# Fitting a helical minibinder to a DUF4259 protein

The surface this minibinder covers is mostly helical and rich in aspartate and glutamate, with a few alanines, a leucine and a tyrosine among the acids and some loop residues alongside. It belongs to a DUF4259 domain-containing protein from Streptosporangiales. All structures and binding outcomes here are computed predictions, with no experiments behind them.

Target sequence: MTRTQVDGRSVMGTWGPGPFQSDYAADFVDEVDAASLEAQVELVSSTLHEMARSTGRIPDGAEGVAAAALVAGQCPGGESYATDEGAPKRPLPSFPTELRAVAAAAMTRALDRDSGMGDGWVEAGEAAAWRAEVERIRTLLLQADGAKPHR

Starting binder, 93 residues: SELERKIRKYEYRFIRLTKERKRQLKQLPLSYEEQKEQRAFMKELRKLFYKVVDEFLEKGSPKGLDKKWEKVFKEIDKKFKKFYKEQKKIAAQ

Co-folded model of the target and the binder:
């Protein structure tokens, strides 16, 4: 389903609740694909730090959810995010493990009502599916962050 | 290498610049069609930047790189200021 093929009733640029199913997320993924390996880490990291530190509305929040999904794609149980439709085409470097906590904090911000991210869904019930997706990403990140490496 | 280190420096600068510019554009209360134009404009800037990266990687030398990049960043700034002014004008209708 393509929301960007406007039928005169929607101009959202979003075609589903998944982390890569919006114009903003797709553009972020394109940006990641264009960057060098080190810049990919910087791009993902800076996006997540900005979101995690934000207050109030998050106008570019879909980019942050995509960034968090990429980190979750390197966590147990989240591997499908690395190969999902719309995910980056190039293999990604291993993200610093510290970024998992930052990404989880960003997802907590996305779930806060004052972020505005849950309010603009065109179809009934997709807001709930979106919240479930964000909560799944957050859970994967928190579980991976709590899994200590061997000494 | 020296060439790769210099390119990375300008790549980080470009990424930070474009994130700020995208944020400025997103704050304007504009239609979806204008948002599409914003995304296309930002892609144009990215193509301009990475074309120069490719030129220096092919050349294999950092000679003249700093001078070229300062000129490129001035061009990017000029293009953005013009585009942003036009977008603000539309938003104020």
């Amino acid at each position: 389903m393509t929301r960007t093929q406007v039928d005169g009733r929607s101009v959202m640029g979003t075609w589903g609740p998944g982390p890569f199913q919006s114009d903003y997320a797709a553009d972020f993924v394109d940006e990641v694909d264009a960057a060098s390996l080190e810049a990919q880490v910087e791009l993902v990291s800076s996006t997540l730090h900005e979101m995690a530190r934000s207050t109030g509305r998050i106008p570019d929040g879909a980019e942050g959810v995509a960034a968090a999904a990429l980190v979750a794609g390197q966590c147990p149980g989240g591997e499908s995010y690395a190969t999902d439709e719309g995910a980056p085409k190039r293999p990604l470097p291993s993200f610093p493990t510290e970024l998992r906590a930052v990404a989880a904090a960003a997802m907590t911000r996305a779930l806060d009502r004052d972020s505005g991210m849950g309010d603009g869904w065109v179809e009934a019930g997709e807001a709930a599916a979106w919240r479930a997706e964000v909560e799944r990403i957050r859970t994967l990140l928190l579980q991976a962050d709590g899994a200590k490496p061997h000494r | 290498s020296e060439l790769e280190r210099k390119i990375r420096k300008y790549e980080y600068r470009f990424i930070r610049l474009t994130k700020e510019r995208k944020r400025q554009l997103k704050q304007l209360p504009l239609s979806y069609e204008e948002q599409k134009e914003q995304r296309a404009f930002m892609k144009e800037l990215r193509k301009l930047f990475y074309k120069v990266v490719d030129e220096f990687l092919e050349k294999g030398s950092p000679k003249g790189l700093d001078k070229k990049w300062e000129k490129v960043f001035k061009e990017i700034d000029k293009k953005f200021k013009k585009f942003y002014k036009e977008q603000k004008k539309i938003a104020a209708q």

The binder meets the target through its first two helices. Each candidate adds one mutation to the running best, which is initially the starting design, and is compared with it.

## The edge around target Ala34 and Glu38

Scoring Y50V suggests poorer predicted binding to the target. Tyr50, on binder helix 2, rests against target Ala34, and with valine there the model cannot place the binder reliably. That leaves no new contacts to inspect. My inference is that valine is too short to cover the alanine as a ring does, and its beta-branched shape is also less comfortable in a helix. Tyr50 stays.

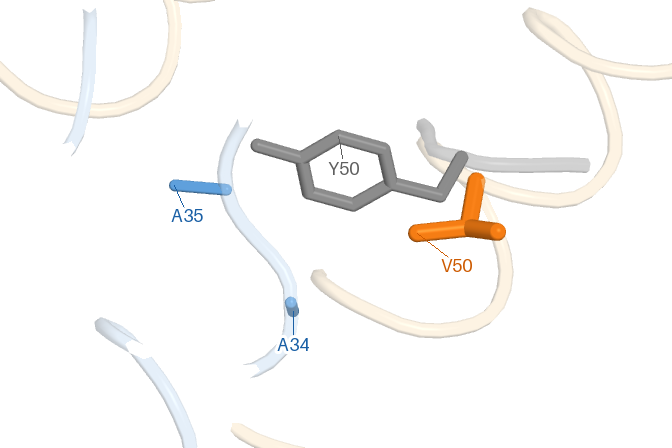
Y50V is laid onto the earlier pose near target Ala34 and Ala35, with the old side chain gray, the new one orange and target residues blue. In every panel, a dashed line is a polar contact in that particular model; the description keeps to bonds found in a majority of the models.

Given R8V, the model would expect greatly improved binding. Arg8, on binder helix 1, lies against target Glu38 and forms a salt bridge with it. Valine keeps the packing and gives up the charge pair. Further along, binder Ile15 gains contact with target Glu42, while binder Tyr12 loses contact with target Ala39.

The smaller side chain may let helix 1 settle more favorably, so even on an acidic target a salt bridge can be expendable. R8V is carried forward in the new running best.

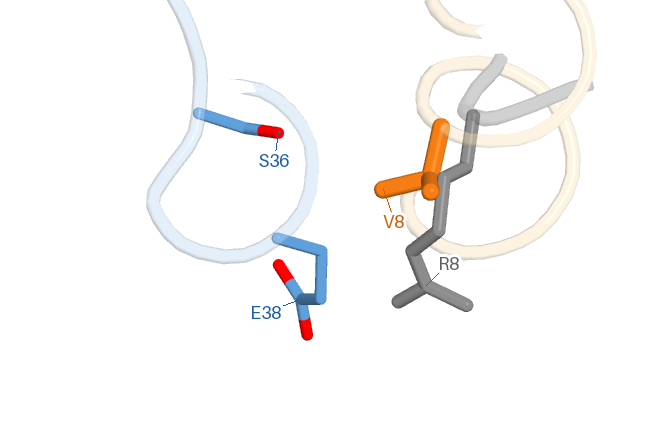
R8V is shown with target Ser36 and Glu38.

## Helix 2 and the target stretch from Asp23 to Glu31

With R39Y, the modelled binder appears to hold the target less tightly. Binder Arg39 packs against target Asp23 and Tyr24 and forms salt bridges to Asp23 and Asp27. Tyrosine retains only the Tyr24 contact. Its neighbors adjust, with binder Lys43 switching from target Asp27 to Asp30 and binder Arg46 pairing with Asp27. That reshuffling apparently cannot replace a positive charge between the aspartates, and Arg39 is kept.

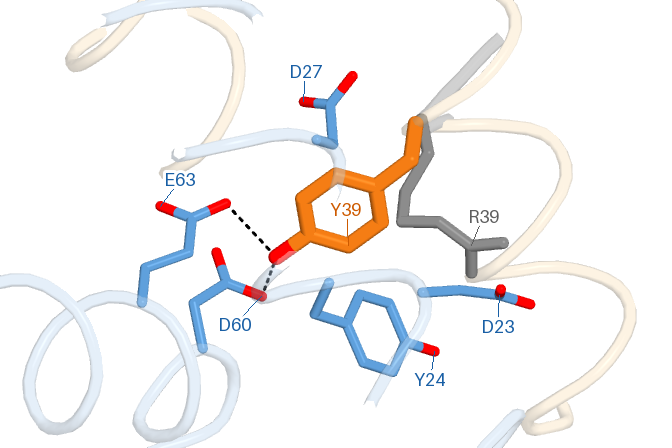
R39Y is shown among target Asp23, Tyr24, Asp27, Asp60 and Glu63.

Introduce R46A and what you get is a steep decline in predicted binding. Arg46, two turns further along binder helix 2, lies across target Asp30 and Glu31, whereas alanine makes no lasting contact. Alanine suits helices well, so the likelier cause is lost reach, perhaps along with lost positive charge beside these acids. The candidate is dropped.

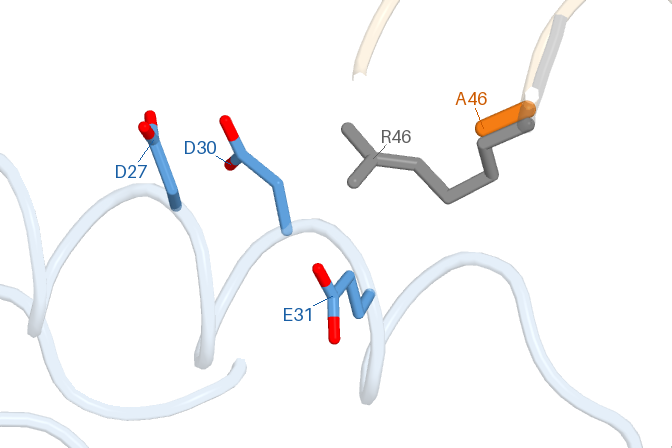
R46A is shown opposite target Asp27, Asp30 and Glu31.

Set against the running best, Q35I is predicted to be far worse. Gln35 on binder helix 2 only grazes target Tyr24, and isoleucine packs properly against that ring. However, binder Arg39 loses its Tyr24 contact and its bridge to target Asp27, turning to target Ala26 and Asp30. Binder Lys22 picks up Asp27, and binder Ile15 loses target Glu42. I read this as a local hydrophobic gain that disturbs the wider interface. Gln35 remains.

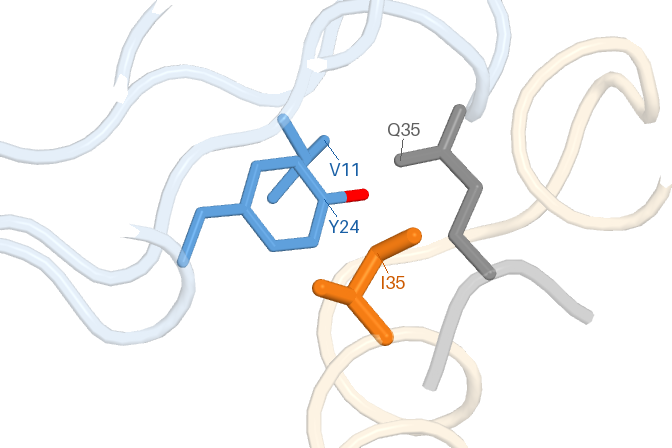
Q35I is shown beside target Val11 and Tyr24.

I'd call R46Q a heavy loser for predicted binding. Where binder Arg46 lies over target Asp30 and Glu31, the glutamine variant yields no trustworthy arrangement of the complex. Glutamine is polar and longer than alanine, but still neutral and shorter than arginine. Together these mutations suggest a need for length, charge or both, so the arginine stays.

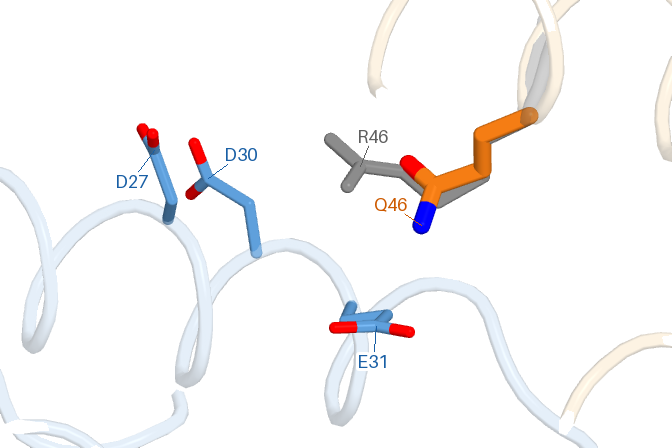
R46Q is overlaid on the earlier pose with target Asp27, Asp30 and Glu31.

## Helix 1 and the target stretch from Ser36 to Glu50

Evaluating I15M points to much poorer predicted binding. Binder Ile15 sits against target Ala39, Glu42 and Leu43, a small, partly hydrophobic patch on this charged face. With methionine, the model is unsure where the binder belongs. Both residues are hydrophobic, so shape probably matters: compact isoleucine may fill the spot better than a long, flexible chain can. Ile15 is retained.

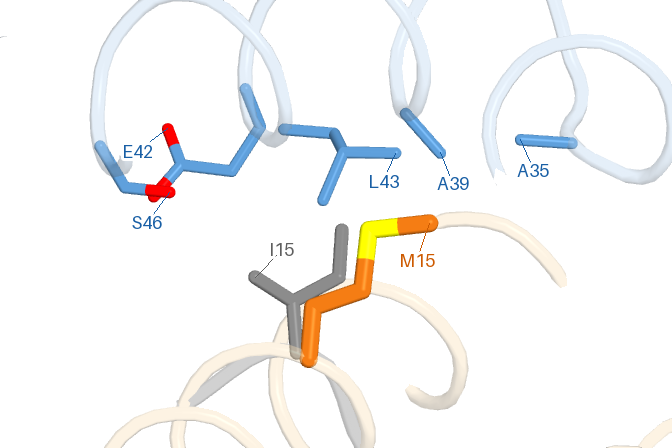
I15M is overlaid on the earlier pose near target Ala39, Glu42 and Leu43.

Given E11I, the model would expect sharply diminished binding. Binder Glu11 hydrogen-bonds to both the side chain and the backbone of target Ser36 and touches Ala39. An isoleucine side chain cannot make those bonds, and no dependable pose emerges. Hydrogen bonds are directional, so these plausibly fix helix 1 in register with the target loop. Glu11 stays.

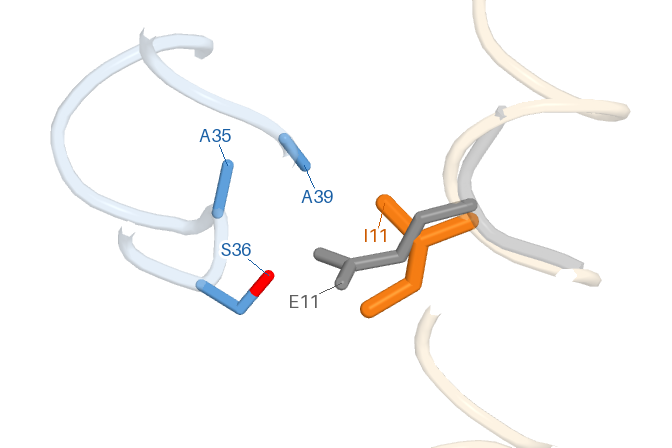
E11I is overlaid on the earlier pose beside target Ala35, Ser36 and Ala39.

With R23T, the binder is predicted to grip the target far less tightly. Arg23, toward the far end of binder helix 1, forms a salt bridge with target Glu50. Threonine has no consistent partner, the binder shifts position, and binder Lys26 loses contact with target Pro59. The long, charged arginine seems to tether this end of the helix, and it is kept.

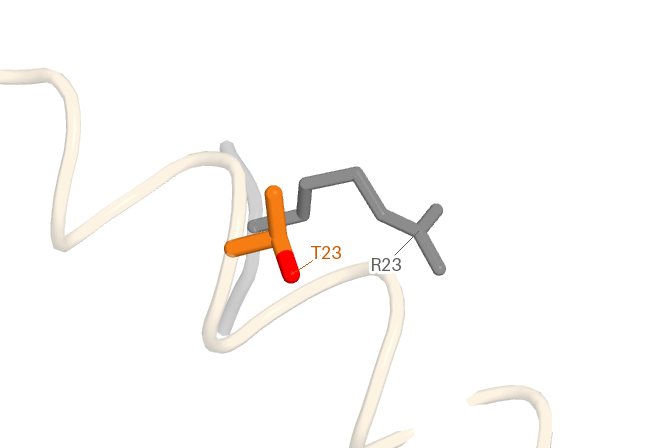
R23T is shown with the old binder laid onto the new pose and no target residue close enough to draw.

## Helix 3, behind the interface

Introduce W69M and you get an improvement in predicted binding. Position 69 is on binder helix 3, where neither tryptophan nor methionine keeps any contact with the target. The only interface change is that binder Lys26 stops touching target Pro59, so the contacts do not explain the gain. A flexible methionine might let the binder's helices fit together better, but that is a guess. W69M joins R8V in the running best.

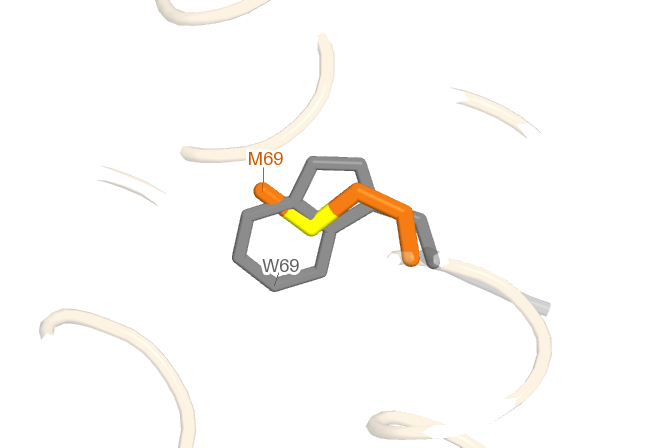
W69M is shown with no target residue near enough to draw.

## Helix 2 at target Tyr24 and Ala34

Compared with the running best, Q35V comes out worse in the prediction. Valine, like the binder's original glutamine, only brushes target Tyr24, and binder Arg39 loses its packing on that ring. Q35I costs the same Arg39 contact, which suggests that beta-branched hydrophobic residues here unsettle the arginine one turn away. Glutamine stays.

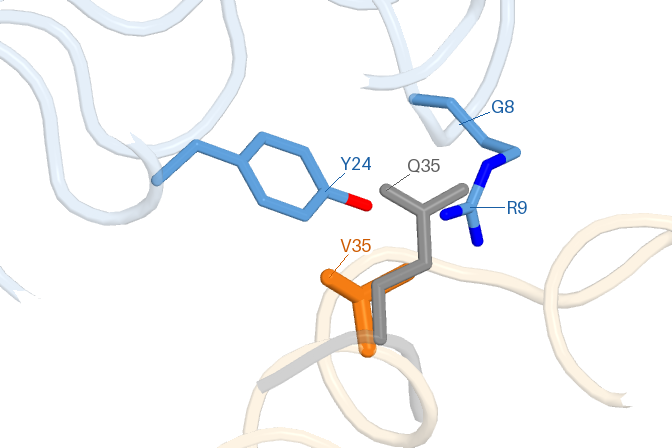
Q35V is shown near target Gly8, Arg9 and Tyr24, with the old binder laid onto the new pose.

I'd call Y50V, now made on top of R8V/W69M, a loser by a wide margin for predicted binding. In this background binder Tyr50 covers target Ala34 and Ala35, and valine again leaves the binder without a reliable placement. The penalty is larger than in the starting design, possibly because the ring now has more contact to lose. Tyr50 is kept.

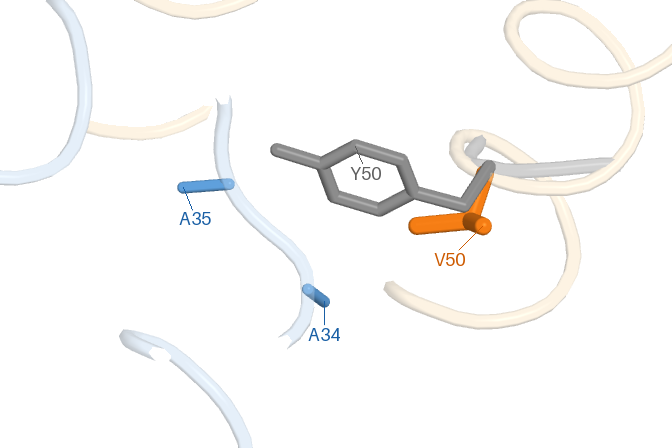
Y50V is overlaid on the earlier pose next to target Ala34 and Ala35.

## Polar side chains along helix 1

Scoring K22H suggests weaker predicted binding. Binder Lys22 bridges target Glu31 and Glu63, while histidine holds no stable contact. Binder Arg46 also comes off target Asp30. Histidine is shorter and mostly uncharged at neutral pH, which probably makes it a poor partner for these carboxylates. Lys22 remains.

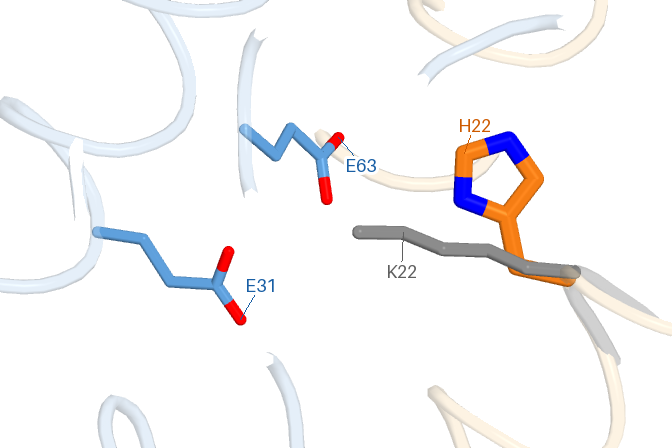
K22H is shown with target Glu31 and Glu63.

Given K19Q, the model would expect essentially unaltered binding. Binder Lys19 lies against target Ser46 and Thr47 and hydrogen-bonds to Thr47. Glutamine touches Ser46 and hydrogen-bonds there instead. Elsewhere, binder Lys26 regains target Pro59, binder Lys22 loses its bridge to target Glu31, and binder Arg46 loses target Asp30.

The partners of position 19 are hydroxyl-bearing residues, so a neutral amide can plausibly serve about as well as lysine. With no clear gain, the running best keeps Lys19.

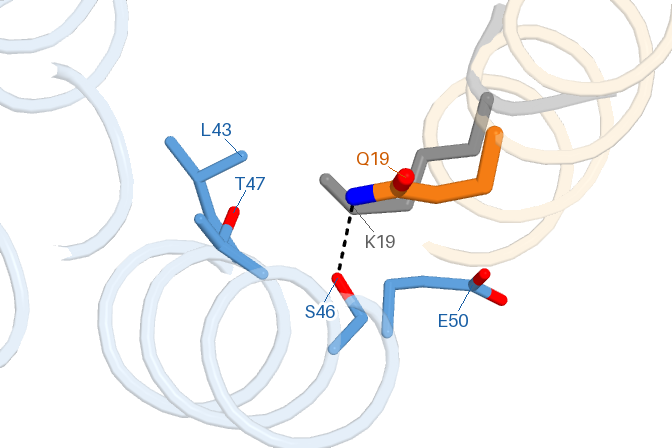
K19Q is shown alongside target Leu43, Ser46, Thr47 and Glu50.

With Y12H, the modelled binder appears to bind much less tightly. Binder Tyr12 leans on target Glu42, and so does histidine, while binder Lys26 even gains a salt bridge to target Glu63. These contacts do not account for the drop. The larger tyrosine ring may bury more surface or support the binder's own fold. The mutation is not kept.

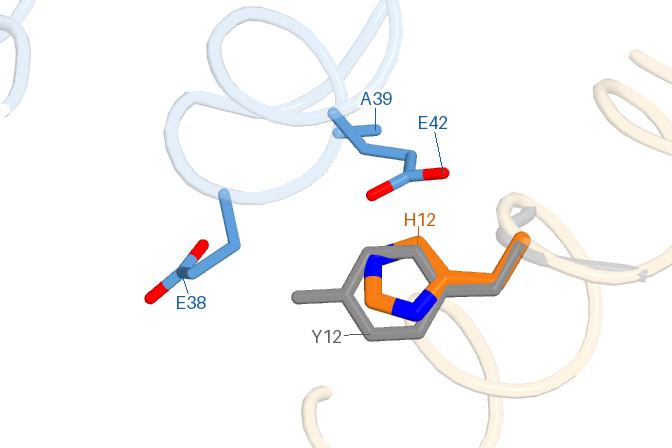
Y12H is shown near target Glu38, Ala39 and Glu42.

## The interface as a whole

The best design overall is R8V/W69M. It is predicted to bind far better than the starting design, and its interface is modelled with confidence.

Final binder: SELERKIVKYEYRFIRLTKERKRQLKQLPLSYEEQKEQRAFMKELRKLFYKVVDEFLEKGSPKGLDKKMEKVFKEIDKKFKKFYKEQKKIAAQ

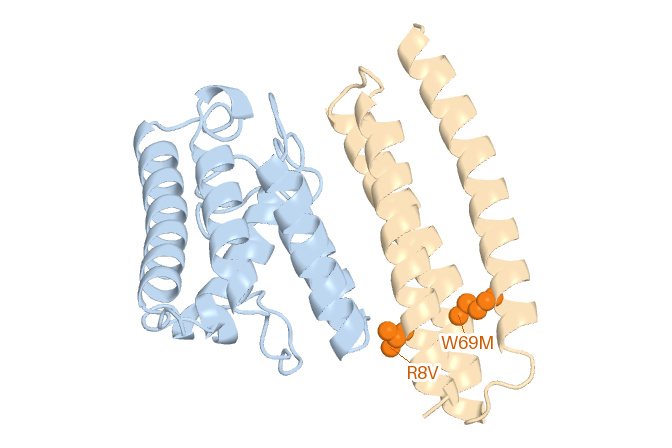
The whole final complex shows the target in pale blue and the binder in pale orange, with the R8V and W69M side chains as orange spheres.

The predictions favor long, positively charged side chains reaching into the target's acidic patches. On binder helix 1, Lys22 pairs with target Glu31 and Glu63, and Arg23 with target Glu50. On binder helix 2, Arg39 pairs with target Asp23 and Asp27, and Arg46 covers target Asp30 and Glu31. Binder Lys26 and Lys43 also form salt bridges, to target Asp60 and Asp27 respectively, though no candidate tests them.

Elsewhere the predictions favor a specific fit. The binder does best with Glu11 hydrogen-bonding to target Ser36, compact Ile15 over target Ala39 and Leu43, Tyr12 against target Glu42, and Tyr50 over target Ala34 and Ala35. Binder position 19 accepts either lysine or glutamine as a hydrogen-bonding partner. Valine is preferred to arginine at position 8, and methionine to tryptophan at position 69, away from the target.

On these predictions, avoid replacing the basic residues at binder positions 22, 23, 39 and 46 with neutral ones, shrinking either interface tyrosine, or swapping Ile15 for flexible methionine. Keep beta-branched hydrophobic residues out of positions 11 and 35 as well, even where one appears to add packing.